Mutations in a Minibinder Against Barstar

The target is barstar, the barnase inhibitor, from Micromonospora.

Target sequence: MTEWRDATAFYLASGADDDEQWLRGLSSRIDLRSDRLVFDEHSSMLNCEWAGLDCRAQLTSGPTGTTLIISYFARDFREHVAAESERWRDFCRLFARACLELDPAVAVALGTISDDVLSDVRDFDSLVAEGNAAGLQDRWHALLYLSPALAQSAEPSRATAPLARLLPNGGRVSWDWRYDDFPE
Starting binder sequence: KEKTPEQKAEERIMKQMKALEDNEDLIREFHKLAVKYRKKNPGIPEEEFLNKAVELLKEFKKKHGIPVIED

Predicted structure:
Amino acid sequence: MTEWRDATAFYLASGADDDEQWLRGLSSRIDLRSDRLVFDEHSSMLNCEWAGLDCRAQLTSGPTGTTLIISYFARDFREHVAAESERWRDFCRLFARACLELDPAVAVALGTISDDVLSDVRDFDSLVAEGNAAGLQDRWHALLYLSPALAQSAEPSRATAPLARLLPNGGRVSWDWRYDDFPE
Amino acid sequence: KEKTPEQKAEERIMKQMKALEDNEDLIREFHKLAVKYRKKNPGIPEEEFLNKAVELLKEFKKKHGIPVIED
Repeated sequence: MTEWRDATAFYLASGADDDEQWLRGLSSRIDLRSDRLVFDEHSSMLNCEWAGLDCRAQLTSGPTGTTLIISYFARDFREHVAAESERWRDFCRLFARACLELDPAVAVALGTISDDVLSDVRDFDSLVAEGNAAGLQDRWHALLYLSPALAQSAEPSRATAPLARLLPNGGRVSWDWRYDDFPE
Repeated sequence: KEKTPEQKAEERIMKQMKALEDNEDLIREFHKLAVKYRKKNPGIPEEEFLNKAVELLKEFKKKHGIPVIED
């Protein structure tokens, strides 16, 4: 079976009192398809559509408070988003919109093939907790967002990584050599 | 659980890319090669792209005098 997954994670400052209510609220904030939302009470995950991908969104405790994890099939991402320039650019725009709206300390699109996306996301936890921008940059990722505060504190050589761009809020996004340039 | 061909290809290219870390000019040059290849081969399966990227990177390293790691 080729049901390996990939994920995008957002390291948020605040927790949620009610996971379902918080996750359903994402539809207007980050462009989830509002008519495709189904909450699974057993797993506490929201089935949704984001960036044209069939996704599961969940909240878990994390180093900055709460981590939002949006997971999808790795094959779908690779074949229908990453491999096509226009779809990749659309994904990047939605990623940037989510970063601007949710204001995370860090966000990462893993760009991986995983049988345990929660574990793969948690591998970033200590680096996020320490504000280790260089360490975050050195980990395998498709996209990495650093908040304005973290981007400001980054070492100059890491801050000028060749595949990086500032967002309007002063946050920094970087992308891997595998992908087309992040759109303006 | 046994790794997929795509996972194996990812590990190979990650190993080879380590030699370029912290060299911004070389990373930019290789990025242009890789993106150019992907644009010339739309729809290429990811495994095939990554395996080709290993070949491109090995040739790139030879041209720049960087040791090639055997995989």

All structures here are computed models, and whether a mutation raises, lowers or preserves binding was likewise judged by computation, not by measurement.

The first mutant carries M to Y at position 14, E to R at position 24 and A to V at position 53 — predicted effect: unfavorable for binding. In the parent sequence, M14 on the binder's first helix rests against the target's W140, E24 on the second helix against P162, and A53 on the third helix against W177. The model finds no dependable placement for the mutant, so its new contacts cannot be read. One possible reason is that valine, bulkier than alanine, crowds W177. The starting design remains the parent sequence.

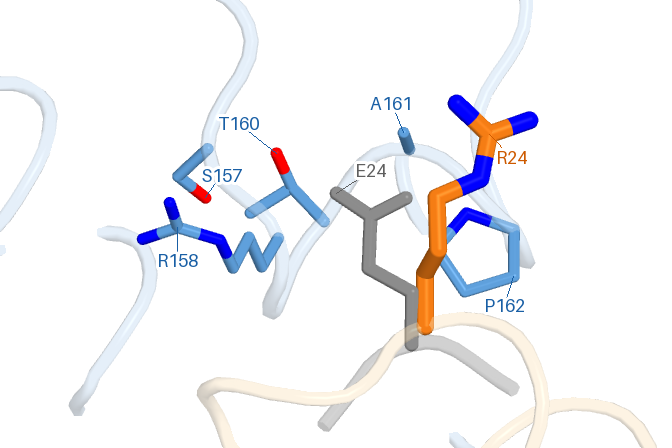
Close-up of E to R at position 24, with the old side chain in gray, the new one in orange and target residues, including R158 and P162, in blue. Here and below, any dashes link polar atoms that lie close in one sampled model; only those that persist from model to model count as bonds in the text.

The next mutant combines M to R at position 14, A to G at position 53 and E to P at position 70. The model suggests that this set leaves affinity for the target higher than before. R14 still lies against W140 and adds a hydrogen bond to the backbone of the target's D138; arginine's polar end probably allows this, since methionine has nothing comparable. G53 has only a slight contact with W177, and position 70, in the terminal loop, has no steady contact before or after. Elsewhere, binder E24 reaches R158 and L50 reaches W177, while K1 leaves W4 and E6 loses its salt bridge with R78. The three mutations came together, so none can be credited alone. All three are carried into the new parent sequence.

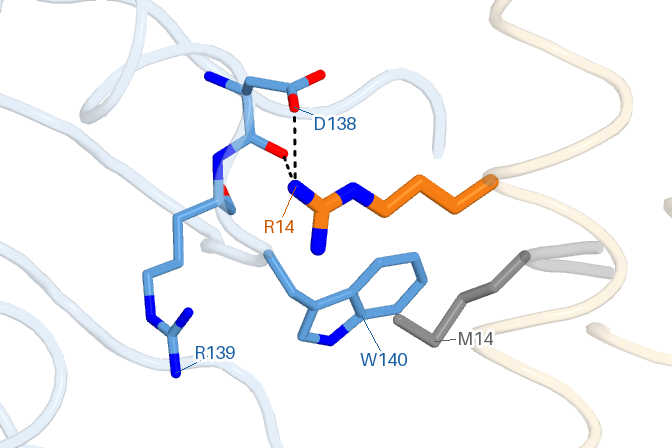
Close-up of M to R at position 14, near target residues D138, R139 and W140.

Now the mutant has Q to D at position 7, E to R at position 10 and E to L at position 46. On this prediction, the combination would make binding much weaker. In the parent sequence, Q7 grazes the target's I113 and E10 hydrogen-bonds to W140, both from the first helix. On the third helix, E46 lies against R78 and forms a salt bridge with R178. No trustworthy arrangement of the mutant emerges. Leucine carries no charge, so loss of the attraction between E46 and the target's arginines is a likely contributor. The parent sequence is kept.

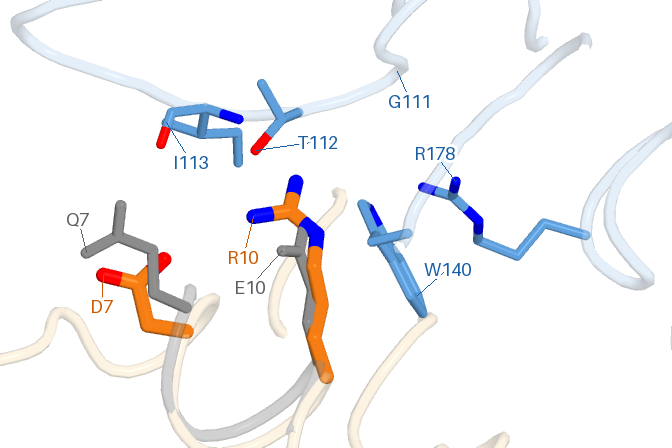
Close-up of E to R at position 10 and Q to D at position 7, with the mutant laid onto the earlier design's pose, near target residues I113 and W140.

Four mutations follow: T to F at position 4, A to V at position 34, R to D at position 38 and F to L at position 49. Predicted binding of this binder to the target, given these changes, drops sharply. In the parent sequence, T4 in the leading loop touches W4 of the target, A34 on the second helix sits against W177, R38 hydrogen-bonds to the backbone of R178, and F49 on the third helix covers W177 and R178. The model cannot place the mutant with confidence. Leucine lacks the aromatic ring that phenylalanine offers W177, which may account for part of the loss. None of the four is retained.

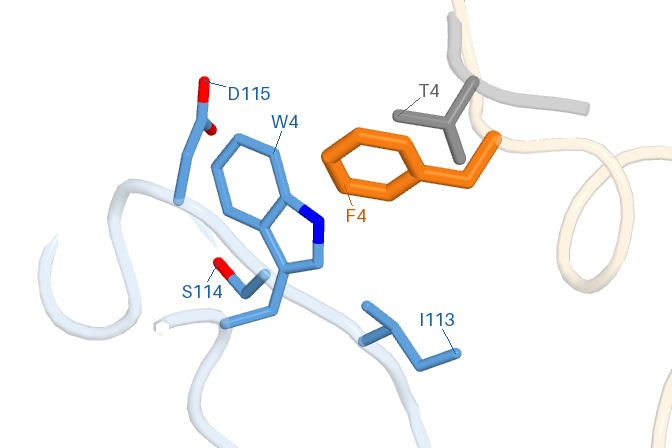
Close-up of T to F at position 4, near target residues W4, I113, S114 and D115.

The next mutant has V to T at position 35, R to D at position 38, E to Y at position 46 and F to L at position 49. Swapping in this set is predicted to leave the binder a far weaker binder of the target. V35, on the second helix, rests against the target's D180 in the parent sequence; the other three residues make the contacts with R78, W177 and R178 already described. Again the mutant has no well-defined bound model. Tyrosine is large but uncharged, so it presumably cannot replace the salt bridge from E46 to R178. The parent sequence does not change.

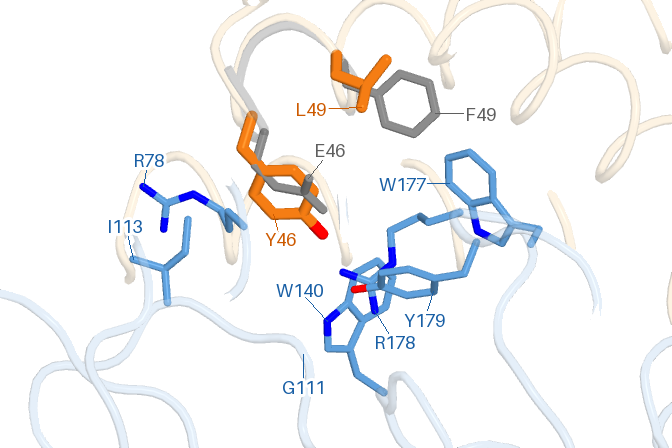
Close-up of E to Y at position 46 and F to L at position 49, with the mutant laid onto the earlier design's pose, near target residues R78, W177 and R178.

Consider D to E at position 22, E to I at position 24 and V to A at position 35. Relative to the parent sequence, this mutant is predicted to have a greatly weakened association with the target. D22, in the loop between the first two helices, only brushes the target's R158, whereas E24 sits against R158 and P162, and V35 against D180. The mutant's pose is too uncertain to show what replaces them. Isoleucine lacks glutamate's negative charge, which may have suited a place beside the positive R158. The parent sequence stands.

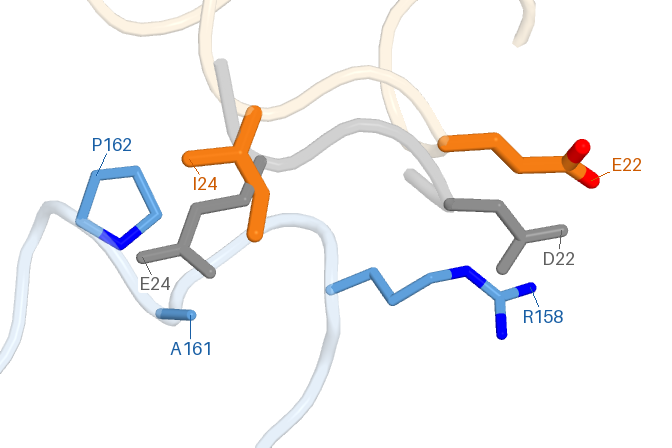
Close-up of E to I at position 24 and D to E at position 22, near target residues R158, A161 and P162.

E to D at position 21, F to M at position 30, E to R at position 46 and F to M at position 49 — predicted effect: strongly unfavorable for binding. In the parent sequence, E21 in the loop shares a backbone-to-backbone hydrogen bond with the target's A159. F30 on the second helix and F49 on the third both lie against W177, and E46 pairs with R178. No firm binding pose is obtained for the mutant. Arginine at position 46 would bring a positive charge toward the target's R78 and R178, so repulsion is a plausible cause. These four mutations are dropped.

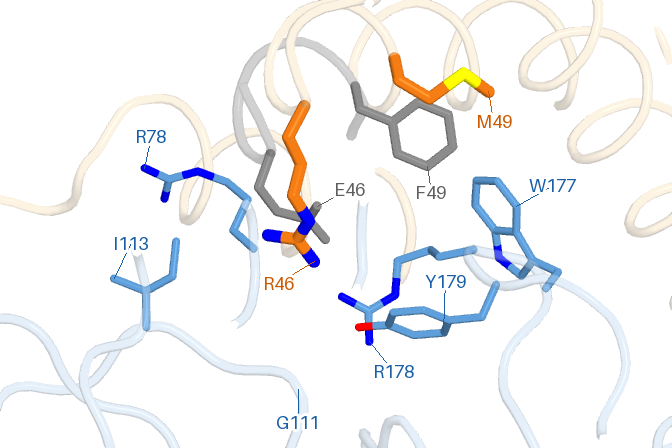
Close-up of E to R at position 46 and F to M at position 49, near target residues R78, W177 and R178.

Another mutant has E to L at position 10, R to H at position 28 and F to M at position 49. The model suggests that this leaves affinity for the target much lower than before. E10 hydrogen-bonds to the target's W140 in the parent sequence, R28 on the second helix hydrogen-bonds to the backbone of P162, and F49 covers W177 and R178. How the mutant would sit on the target is left unresolved. Methionine, like leucine before it, is not aromatic, and may be a poorer partner for W177. The parent sequence is retained.

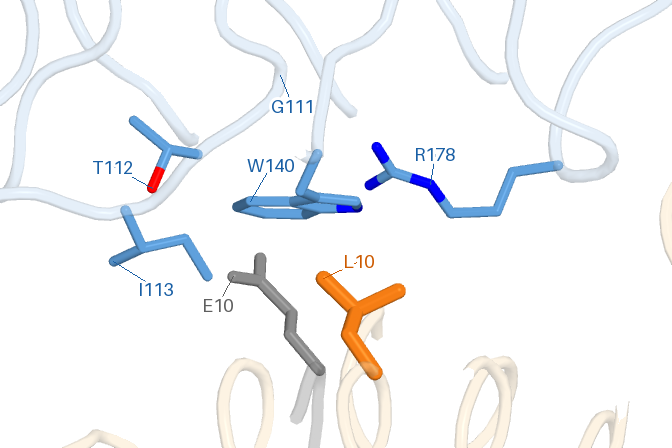
Close-up of E to L at position 10, near target residues I113 and W140.

The next set is D to P at position 25, I to L at position 27, L to I at position 50 and I to V at position 69. On this prediction, it would make binding much stronger. L27 keeps the contact of I27 with the target's P162, and I50 keeps W177 and R178 but gives up W140. Positions 25 and 69 have no steady contact in either design. Elsewhere, T4 gains a hydrogen bond to the backbone of the target's I113 and E10 now rests against I113, while E21 loses its backbone bond to A159. These modest shifts do not explain so large a gain, and the four mutations cannot be separated. All four join the parent sequence.

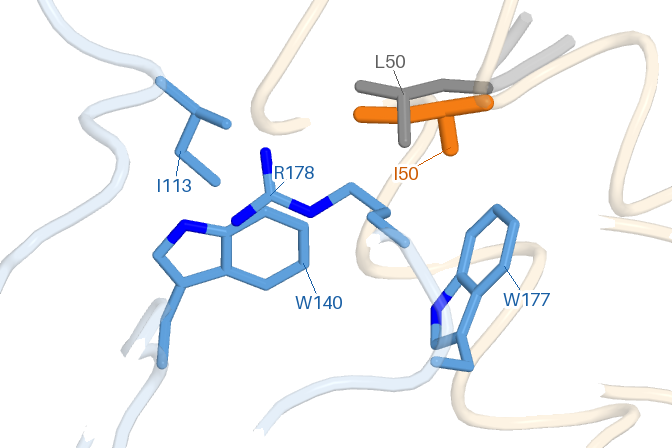
Close-up of L to I at position 50, near target residues I113, W140, W177 and R178.

This mutant has D to E at position 22, A to Q at position 34 and V to I at position 35. Predicted binding of this binder to the target, given these mutations, drops sharply. D22 now forms a salt bridge with the target's R158 in the parent sequence, and E22 has no steady contact. Q34 still touches W177, and I35 adds Y179 to its contact with D180. E10 gains a hydrogen bond to W140, but T4 loses both W4 and the backbone of I113, and E6 leaves W4. Glutamine is larger and more polar than alanine, so it may fit less comfortably beside W177. The parent sequence is unchanged.

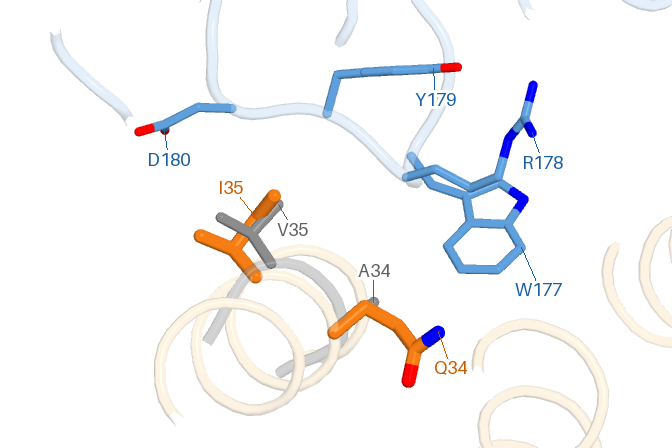
Close-up of V to I at position 35 and A to Q at position 34, near target residues W177, Y179 and D180.

Next come E to A at position 21, D to N at position 22 and L to I at position 33. Swapping in all three is predicted to leave the binder a far weaker binder of the target. In the parent sequence, E21 lies against the target's R158 and D22 forms a salt bridge with it; A21 and N22 make only faint contacts. Position 33, on the second helix, has no steady contact either way. T4 also loses its bond to the backbone of I113, E6 leaves W4 and Q7 leaves I113. Asparagine is neutral, so it cannot keep the salt bridge, which probably costs something. None of these mutations is kept.

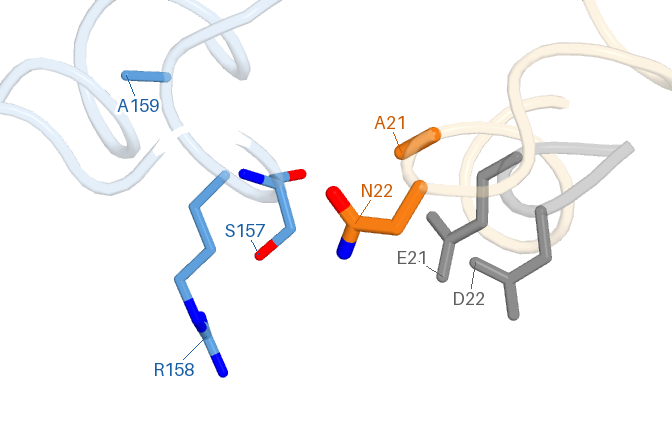
Close-up of E to A at position 21 and D to N at position 22, near target residues S157, R158 and A159.

E to A at position 21 returns, now with E to D at position 47 and F to L at position 60. Relative to the parent sequence, this mutant is predicted to have a strengthened association with the target. A21 has only light contact with the target's R158 and A159, and positions 47 and 60, on the third helix, have no steady contact before or after. L27 leaves P162, and R38 loses its hydrogen bond to the backbone of R178. The contacts therefore do not explain the improvement. They do show that alanine at position 21 is compatible with a better design, whatever caused the previous result. All three mutations enter the parent sequence.

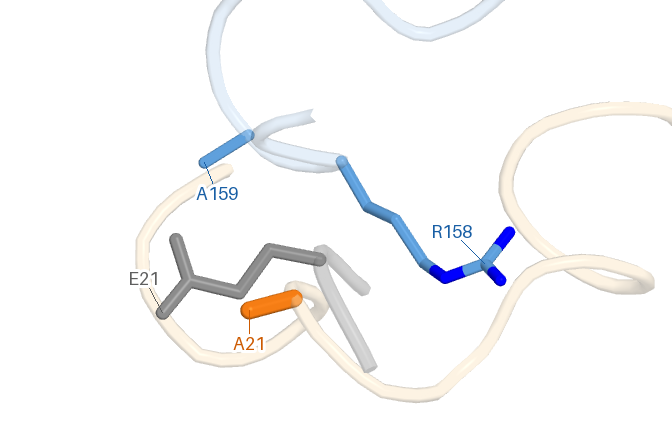
Close-up of E to A at position 21, near target residues R158 and A159.

K to Y at position 1, E to K at position 6 and L to E at position 27 — predicted effect: strongly unfavorable for binding. K1 forms a salt bridge with the target's D115 in the parent sequence; Y1 has no steady contact, as expected of a side chain without a positive charge. K6 gives up W4 and I113 for a hydrogen bond to T112 and contact with W140. E27 loses the slight touch L27 had with R158. The backbone of binder I44 gains a hydrogen bond to R78, and E46 gains contact with I113 and R178, but T4 loses W4 and the backbone of I113, and Q7 loses I113. The parent sequence stays in place.

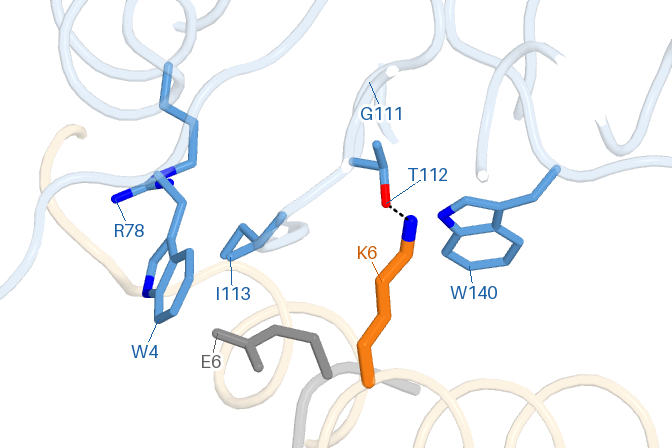
Close-up of E to K at position 6, near target residues W4, T112, I113 and W140.

The next mutant has E to Y at position 6, F to I at position 30 and E to Y at position 46. The model suggests that this leaves affinity for the target much lower than before. In the parent sequence, E6 lies against the target's W4 and I113, F30 against W177, and E46 forms salt bridges with both R78 and R178. The mutant yields no settled model of the complex. Tyrosine has no negative charge to offer the two arginines, a likely part of the loss. The mutations are set aside.

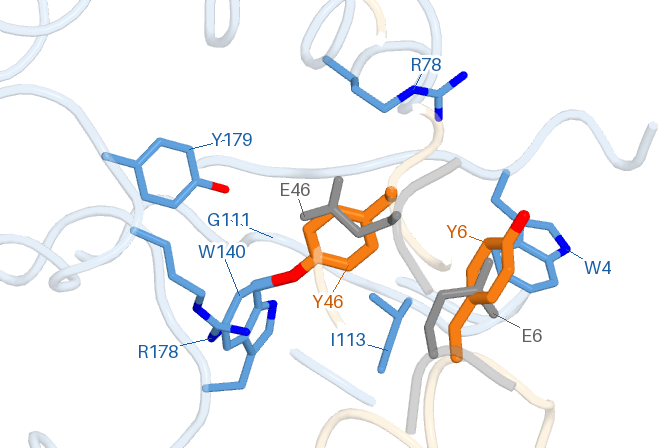
Close-up of E to Y at position 46 and E to Y at position 6, near target residues W4, R78, I113 and R178.

Here the changes are R to V at position 14, A to K at position 34 and K to R at position 39. On this prediction, they would make binding much weaker. R14 hydrogen-bonds to the backbone of the target's D138 in the parent sequence, A34 rests against W177, and K39 on the second helix hydrogen-bonds to S85 and forms a salt bridge with D180. The mutant's position on the target remains unclear. Valine's side chain has no polar group, so the bond to D138 would presumably be lost. The parent sequence remains as it was.

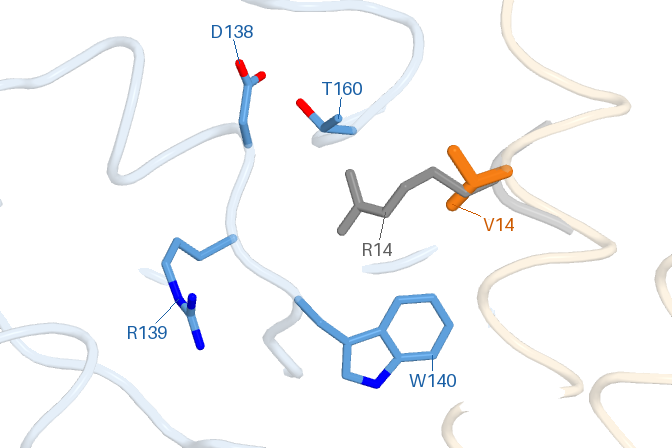
Close-up of R to V at position 14, with the mutant laid onto the earlier design's pose, near target residues D138, R139 and W140.

Next, E to I at position 6, M to S at position 17 and H to Y at position 31 are combined. Predicted binding of this binder to the target, given these mutations, drops sharply. E6 touches the target's W4 and I113 in the parent sequence, and M17 on the first helix sits against W177. H31 on the second helix touches L163, W177, D180 and D181 and hydrogen-bonds to the backbone of Y179. No convincing bound arrangement is found for the mutant. Serine is smaller and more polar than methionine, so it probably covers W177 less well. The parent sequence is not altered.

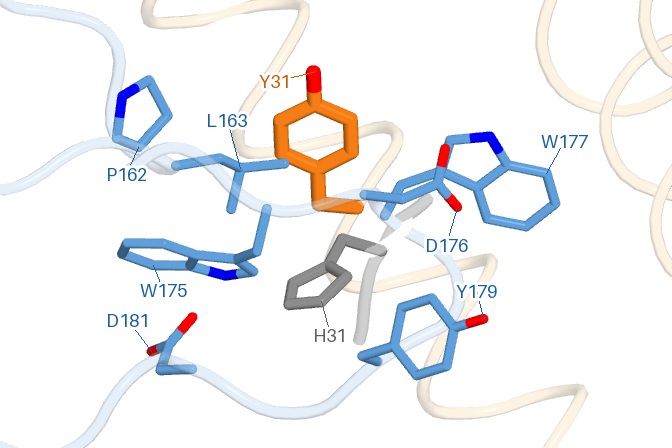
Close-up of H to Y at position 31, near target residues L163, W177, Y179 and D181.

The mutant with K to H at position 18, F to Y at position 30 and E to V at position 46 comes next. Swapping in these mutations is predicted to leave the binder a far weaker binder of the target. K18, on the first helix, has no steady contact in the parent sequence, while F30 rests against the target's W177 and E46 holds R78 and R178. The model gives no reliable view of the mutant's interface. Valine is uncharged, so the salt bridges from position 46 could not form. The parent sequence again goes forward unchanged.

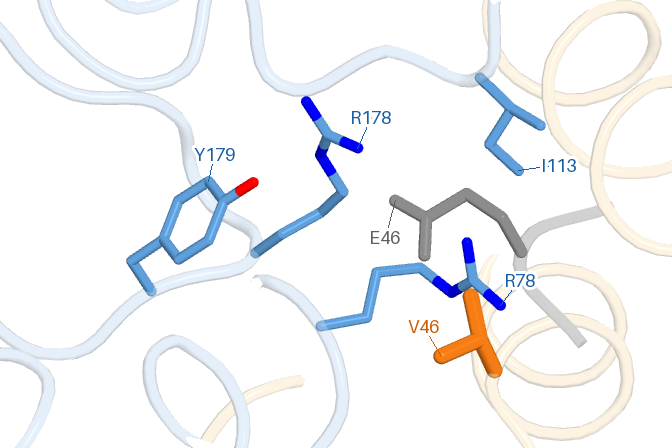
Close-up of E to V at position 46, near target residues R78, I113, R178 and Y179.

The best design overall is therefore the mutant that brought in A21, D47 and L60, on top of R14, G53 and P70 and then P25, L27, I50 and V69. It is predicted to bind far better than the starting design.

Final binder sequence: KEKTPEQKAEERIRKQMKALADNEPLLREFHKLAVKYRKKNPGIPEDEFINKGVELLKELKKKHGIPVVPD

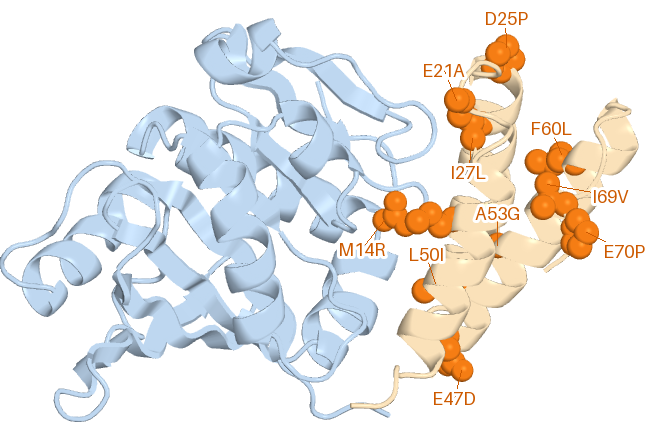
The whole final complex, with the target in pale blue, the binder in pale orange and the side chains that differ from the start as orange spheres.

The predictions favor a binder that surrounds the target's W177 with fitted, mostly nonpolar side chains: M17, F30, A34, F49 and I50, with H31 alongside. Phenylalanine is favored at positions 30 and 49, and small alanine at position 34; every replacement tried there sat in a losing mutant. Around this center, charges should oppose those of the target. Glutamate at position 46 faces R78 and R178, and leucine, tyrosine, arginine and valine all accompanied large predicted losses. Lysines at positions 1 and 39 face D115 and D180. Arginine at position 14 suits the backbone of D138 beside W140, while T4, E6, Q7 and E10 cover the region of W4, I113 and W140.

What to avoid, on these predictions, is removing or reversing the charge at position 46, replacing the aromatic rings at positions 30 and 49, or enlarging position 34. Position 21 accepts alanine, and several favorable sets include residues with no steady contact, so contacts alone do not tell the whole story. Because mutations were always tested in groups, these lessons are leads, not proofs, about single positions.